Scientist: The target is a DUF7674 domain-containing protein from Microbacteriaceae: MRAWGGRTITKANFVLQLTQAVPEVESTVSEHLADYDELLVHLLMADLLRYATAAFADGRRDVTDRLLRFVDDSPAQGDSHIENAVSVSFVENFGAGKGETPAFLATWPDGLRADLKSQQDWRAT

The starting design is a nanobody: QVQLVESGGGLVQAGGSLRLSCAASGFTVSTYATYWYRQAPGKEREWVAAILARGGRTEYADSVKGRFTISRDNAKNTVYLQMNSLKPEDTAVYYCYVYIEDNYWGQGTQVTVSA

Predicted starting complex, target first:
Amino acid sequence: MRAWGGRTITKANFVLQLTQAVPEVESTVSEHLADYDELLVHLLMADLLRYATAAFADGRRDVTDRLLRFVDDSPAQGDSHIENAVSVSFVENFGAGKGETPAFLATWPDGLRADLKSQQDWRAT
Amino acid sequence: QVQLVESGGGLVQAGGSLRLSCAASGFTVSTYATYWYRQAPGKEREWVAAILARGGRTEYADSVKGRFTISRDNAKNTVYLQMNSLKPEDTAVYYCYVYIEDNYWGQGTQVTVSA
Repeated sequence: MRAWGGRTITKANFVLQLTQAVPEVESTVSEHLADYDELLVHLLMADLLRYATAAFADGRRDVTDRLLRFVDDSPAQGDSHIENAVSVSFVENFGAGKGETPAFLATWPDGLRADLKSQQDWRAT
Repeated sequence: QVQLVESGGGLVQAGGSLRLSCAASGFTVSTYATYWYRQAPGKEREWVAAILARGGRTEYADSVKGRFTISRDNAKNTVYLQMNSLKPEDTAVYYCYVYIEDNYWGQGTQVTVSA
């Protein structure tokens, strides 16, 4: 049975799920927890964007792809809190950092790219 | 240099209203998403609301939808959080936050809602 079919990713289990899928970000998670003494999921999503951007720039495509896949899968498996954090922190912050190039965007899974396009196409009128 | 300064916190009775301000300098508030977070004593800091750079779209945590409104005034370079129908559970220090290559936080403003 696929995990997301009967599984909810929550704030409580997010770090475990993330580090099992992408062990390479353990130091990033450890630094976040040391800085804040708690998990701030929306803030961690911005850190993960920064990590993925740097990993891509360093040619670490296997790590980049697994992290992007994990983040792309999180809305489908997560509660509304996780889904919101992916959209308003990971996806929205694209373009605010260095190294966030069209080439990097081309590696994004379909769900993340669709969310970004939806945000770019959004109009107040 | 990026700086965020919150104000407008205070003591209010349940059912009352407050408007928080986040005065920004070192960047233009319409260029980047701005976020409100809050932290109650002994609890984890939680995201409350965001106003996105793209067209000023707003998003809210489920616990505040319908009661809180985030907005911005580009002329004053300020983001607001209008808090209505306040509950004792809304008691917290409220922070504004922006990501611009790095994380930037305000110092926070205390909101206390009495029963």

How does it sit?

Colleague: Every verdict on binding comes from a prediction, and the structures too are computed, not measured. Numbering runs sequentially along each chain. CDR2 lies against target Val88, Glu92, Gln119 and Trp122, CDR1 also reaches Val88 and Glu92, and CDR3 covers target Leu43, Ala46 and Arg50. The framework meets target Glu38, Leu40 and His42.

Scientist: What does Y97F do in CDR3?

Colleague: Computed binding holds level, so the starting design remains the template, our best so far. Either ring rests on target Leu43, suggesting the hydroxyl adds little, though binder Tyr32 loses contact with target Ala96.

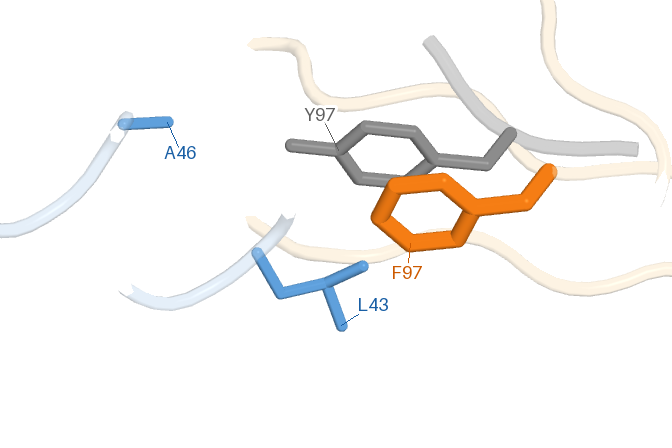
Y97F beside target Leu43 and Ala46, with the old side chain gray, the new one orange and target residues blue. Here and below, any dashes link polar atoms that lie close in one sampled model; the text goes by what most predictions agree on, which may be fewer bonds.

Scientist: And D102F, further along CDR3?

Colleague: Predicted binding is about the same, and the template stays. The aspartate only grazes target Arg50, and phenylalanine finds no lasting partner.

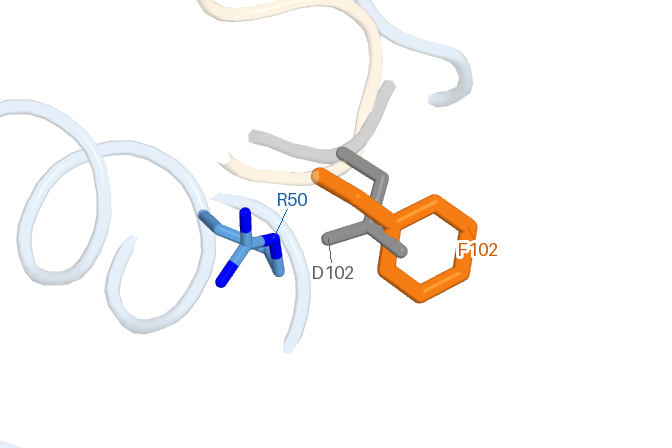
D102F with target Arg50.

Scientist: What about Y35N in CDR1?

Colleague: Computed binding goes up, making this the template. Tyrosine lies against target Val88 and hydrogen-bonds to its backbone and to target Asn93, while asparagine merely brushes Val88. However, binder Arg54 gains packing against target Glu92 and a hydrogen bond to Gln119, and binder Asn103 reaches target Leu43, although binder Tyr99 leaves target Arg50. Removing the bulky ring may let the loops settle better.

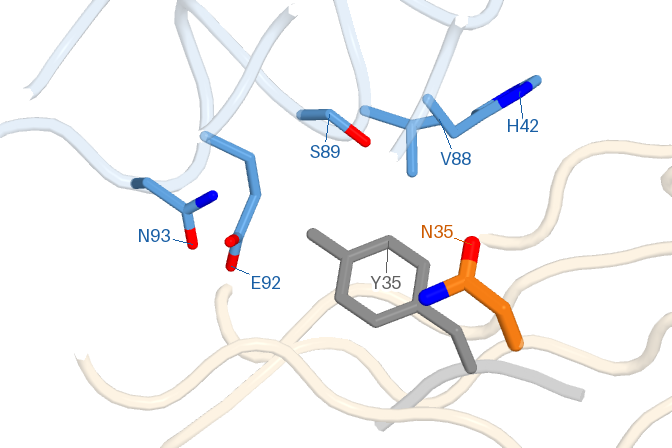
Y35N among target His42, Val88, Glu92 and Asn93.

Scientist: How does A50G/E59D fare in CDR2?

Colleague: It is predicted to bind far more weakly. In the template, binder Ala50 skims target Val88 and binder Glu59 presses against it. Shortening both may uncover that hydrophobic side chain, but there is no reliable pose, and neither substitution can be blamed alone.

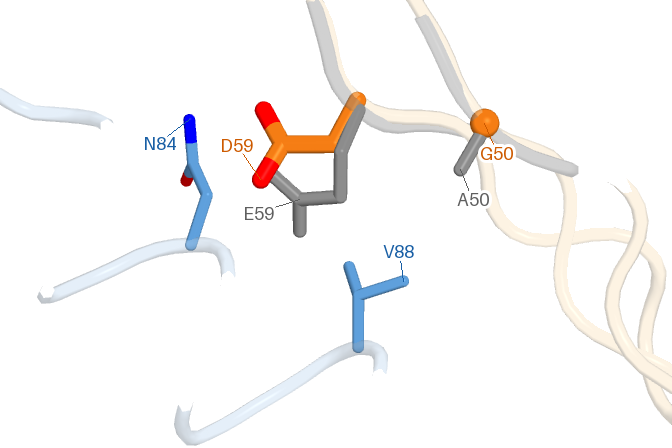
A50G/E59D laid onto the template's pose, with target Asn84 and Val88.

Scientist: And G55I in the same loop?

Colleague: Computed binding drops sharply. The glycine sits at the edge of target Trp122 and Arg123, and the isoleucine design cannot be placed with confidence. The turn may need glycine's small size or backbone freedom.

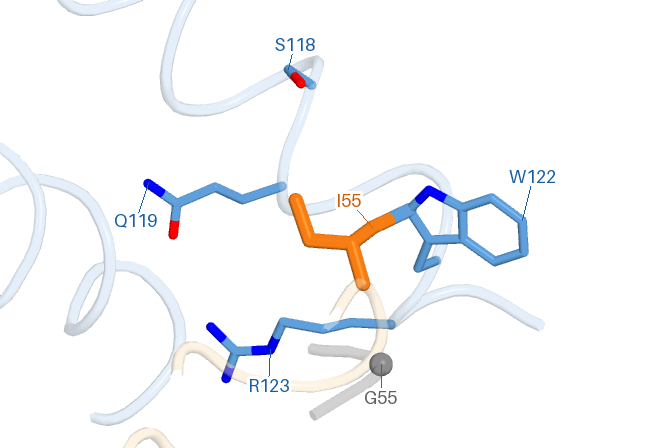
G55I near target Gln119, Trp122 and Arg123.

Scientist: What happens back in CDR1 with N35S?

Colleague: Predicted binding is much weaker, with no dependable pose. Asparagine hardly meets target Val88, so its contacts don't explain this. Since serine is smaller still, removing bulk cannot be the whole story here.

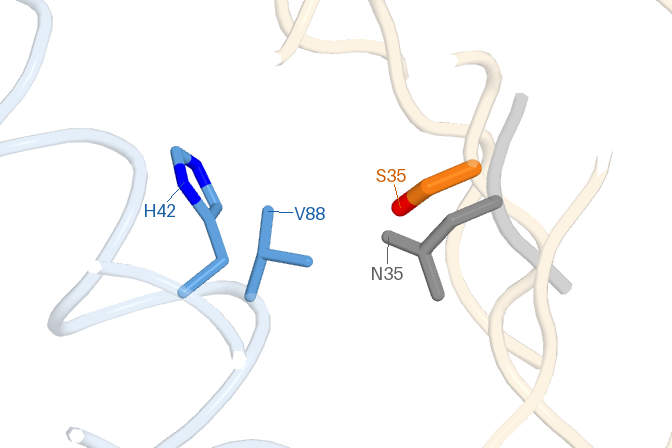
N35S beside target His42 and Val88.

Scientist: What about G55D/D102G, spanning CDR2 and CDR3?

Colleague: Computed binding goes far down, and the pose is uncertain. Both original residues make only glancing contact, binder Gly55 with target Trp122 and Arg123, and binder Asp102 with target Arg50. Given G55I, I suspect the lost glycine, but this pair doesn't isolate it.

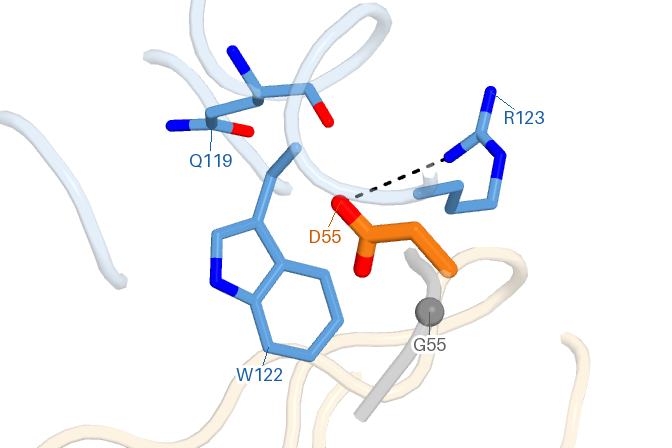
G55D near target Gln119, Trp122 and Arg123.

Scientist: And R54H in CDR2?

Colleague: That design is predicted to bind more weakly. Arginine hydrogen-bonds to target Gln119 and the backbone of target Glu92 and Phe94, whereas histidine just brushes target Gln119 and Trp122, probably lacking the reach. Binder Asn103 and Trp105 also lose contacts with target Tyr36.

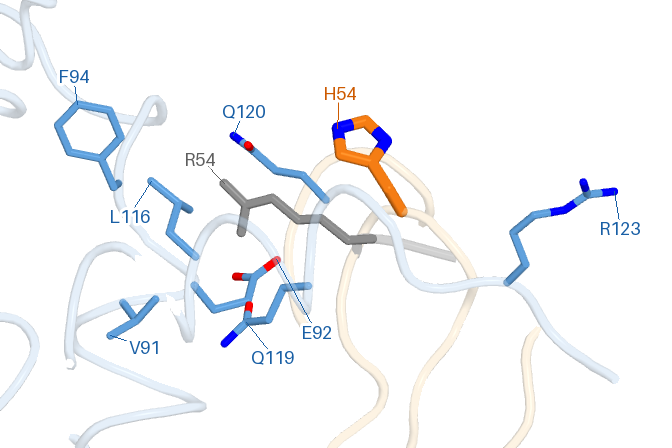
R54H with target Glu92, Phe94, Gln119 and Gln120.

Scientist: What does nearby R57G do?

Colleague: It sends computed binding steeply down. The arginine lies against target Trp122, and its flat, charged end suits an aromatic ring. Glycine has no side chain to offer, a likely cause, though no trustworthy pose confirms it.

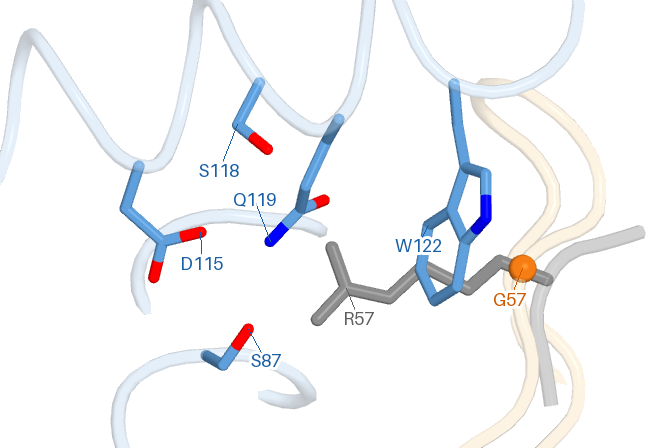
R57G near target Asp115, Gln119 and Trp122.

Scientist: How about T31S/L52R, across CDR1 and CDR2?

Colleague: The pair is predicted to bind much more weakly, and its placement is unclear. Binder Thr31 has no stable contact, while binder Leu52 nestles against target Val88 and Glu92. A long, charged arginine may fit poorly there, but the two effects aren't separated.

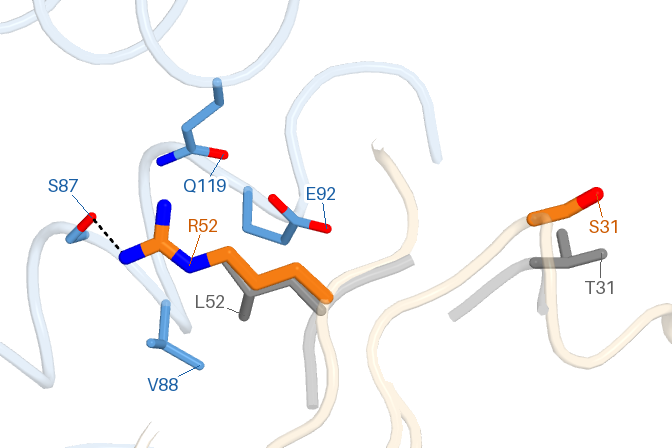
T31S/L52R with target Ser87, Val88, Glu92 and Gln119.

Scientist: And D102I/N103I in CDR3?

Colleague: Computed binding rises, and both join Y35N in the template. Binder position 102 gives up its faint contact with target Arg50. Position 103 loses a hydrogen bond to target Tyr36 but stays on target Leu43, a natural hydrophobic partner for isoleucine. Binder Tyr37 and Tyr99 gain packing against target Leu40 and Arg50 respectively, while binder Arg54 loses its bond to target Gln119. The credit belongs to the pair.

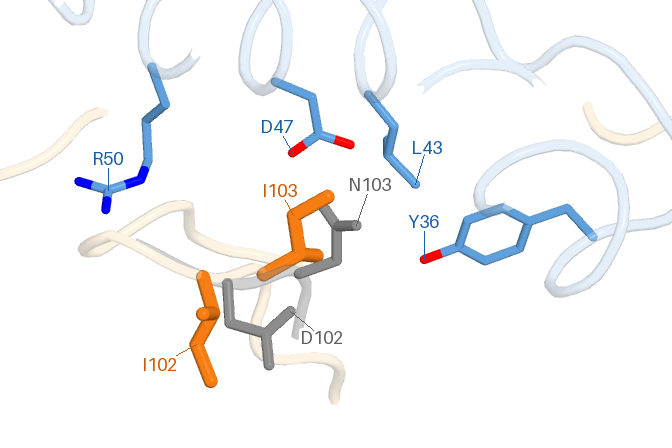
D102I/N103I beside target Tyr36, Leu43, Asp47 and Arg50.

Scientist: What comes of A53N/R54T in CDR2?

Colleague: Computed binding goes down. Binder Asn53 keeps alanine's backbone hydrogen bond to target Glu92 and adds another. Threonine, though, loses arginine's salt bridge to Glu92 and its bonds to the target backbone. As R54H also suggests, that loss probably dominates.

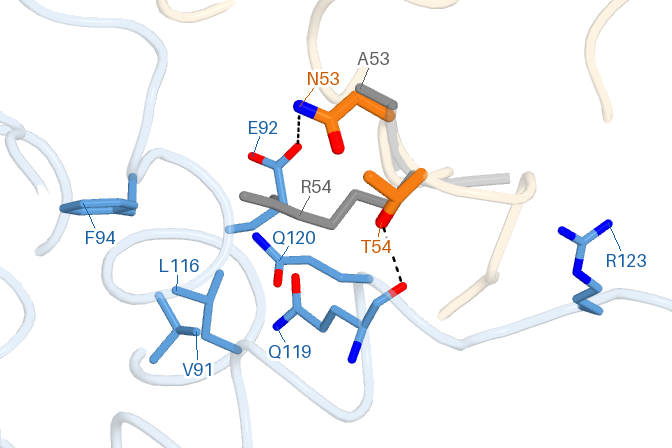
A53N/R54T with target Glu92, Phe94, Gln119 and Gln120.

Scientist: And G56H, in that loop too?

Colleague: Weaker binding is predicted. Either residue only skims target Trp122, but binder Arg57 leaves that ring for a salt bridge with target Asp115, apparently a poor trade.

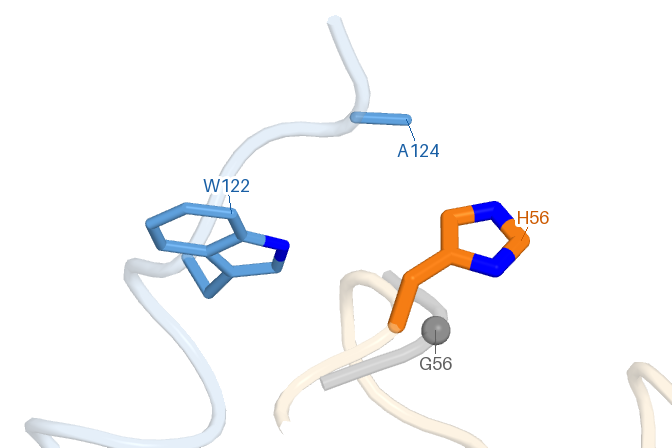
G56H near target Trp122 and Ala124.

Scientist: What about Y99V in CDR3?

Colleague: Computed binding hardly moves, so the template keeps tyrosine. Valine holds on to target Ala46 but not Arg50, and binder Glu101 loses its backbone bond to that arginine. Those Arg50 contacts seem dispensable.

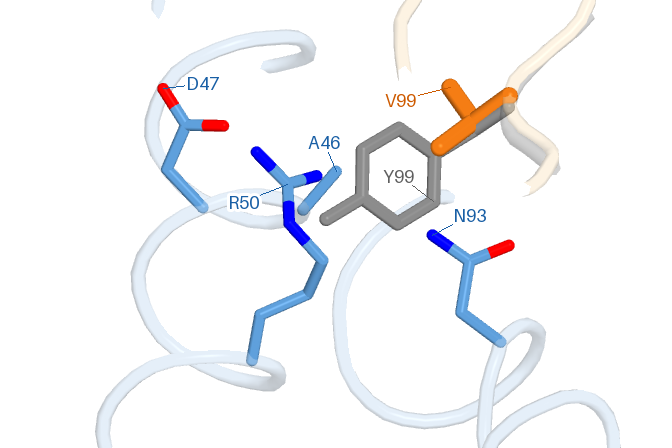
Y99V beside target Ala46, Asp47 and Arg50.

Scientist: How does Y32F/A33Y do in CDR1?

Colleague: It is expected to bind far more weakly, with no convincing pose. In the template, binder Tyr32 rests on target Ala96 and binder Ala33 on target Glu92. A ring replacing alanine's methyl could crowd the interface, although the lost hydroxyl next door may also matter.

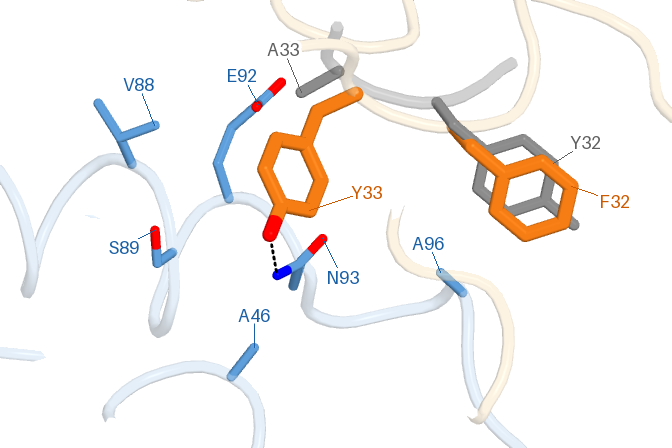
Y32F/A33Y among target Val88, Glu92, Asn93 and Ala96.

Scientist: And A53R in CDR2?

Colleague: This design is predicted to bind more tightly and becomes the template. Arginine retains alanine's backbone bond to target Glu92, then adds a salt bridge with it and hydrogen bonds to the backbone of target Glu92 and Phe94. A long, positive donor appears well matched to this carboxylate and the neighboring carbonyls.

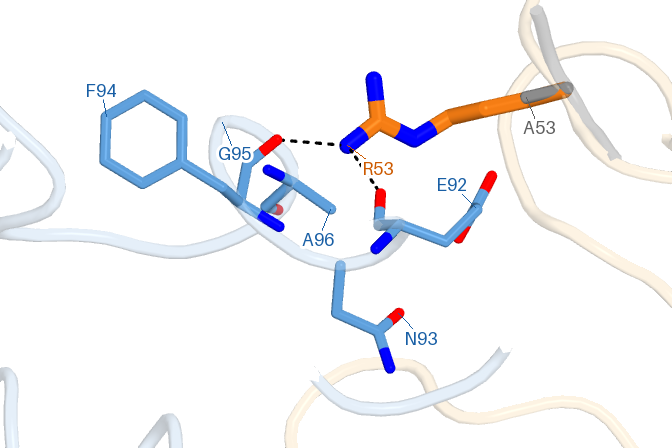
A53R with target Glu92, Asn93 and Phe94.

Scientist: What does G55I do on this template?

Colleague: Computed binding falls, though less severely than before. Like glycine, isoleucine scarcely touches target Trp122, but binder Arg54 loses its bonds to the backbone of target Glu92 and Phe94 and its packing against Gln119. The glycine may help position its neighbor.

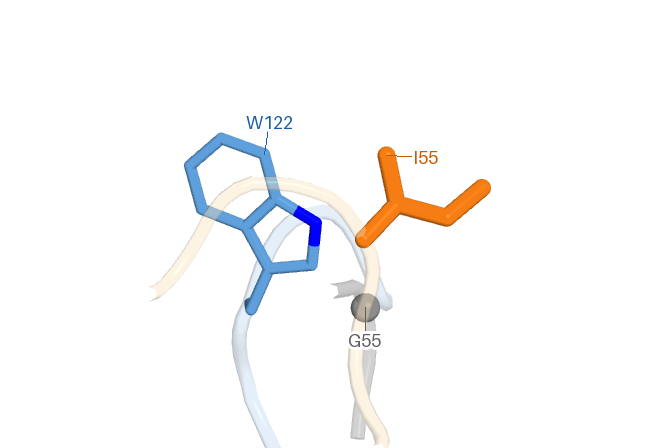
G55I beside target Trp122.

Scientist: And L52M/Y99K, in CDR2 and CDR3?

Colleague: Computed binding goes down a long way. Methionine keeps leucine's contacts with target Val88 and Glu92. Lysine stays on target Ala46 and forms a salt bridge with Asp47, but puts positive charge near target Arg50, where tyrosine makes a hydrogen bond. Since valine is tolerated, repulsion is plausible, though methionine may contribute.

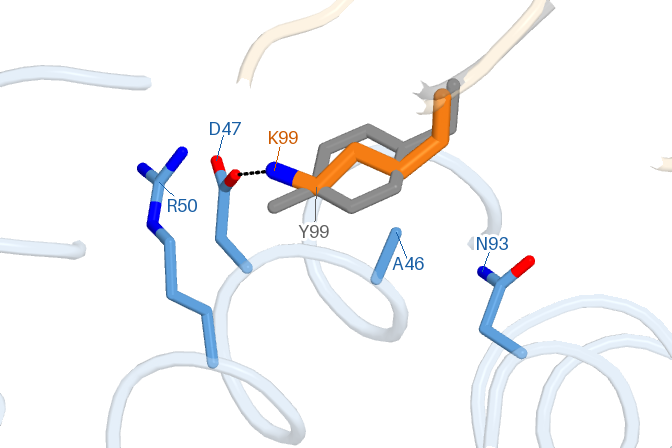
Y99K near target Ala46, Asp47 and Arg50.

Scientist: Which design is best overall?

Colleague: The one carrying Y35N/A53R/D102I/N103I, which has a confidently modelled interface and is predicted to bind far more tightly than the start: QVQLVESGGGLVQAGGSLRLSCAASGFTVSTYATNWYRQAPGKEREWVAAILRRGGRTEYADSVKGRFTISRDNAKNTVYLQMNSLKPEDTAVYYCYVYIEIIYWGQGTQVTVSA

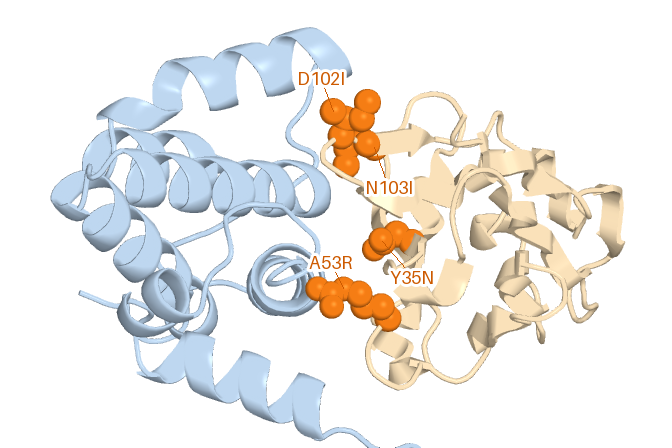
The whole final complex, with the target pale blue, the binder pale orange and side chains differing from the start as orange spheres.

Scientist: So what does this target want from a binder?

Colleague: The predictions favor arginines at binder positions 53 and 54 to engage target Glu92 and the Phe94 backbone, and another at 57 against target Trp122. They favor covering target Val88 with binder Trp47, Leu52 and Glu59, and surrounding target Leu43 with hydrophobic or aromatic side chains at binder positions 37, 97, 103 and 105, with Ile103 supported only alongside Ile102. Binder Glu44 and Arg45 add salt bridges to target Lys11 and Glu38.

Within the binder, asparagine does best of the residues tried at 35, while 97 accepts phenylalanine and 99 accepts valine. The predictions argue against replacing Gly55 or Gly56 and against shortening Arg54 or Arg57. Less certainly, because the evidence comes from pairs, they disfavor bulk at 33, trimming 50 and 59, and positive charge at 52 or 99.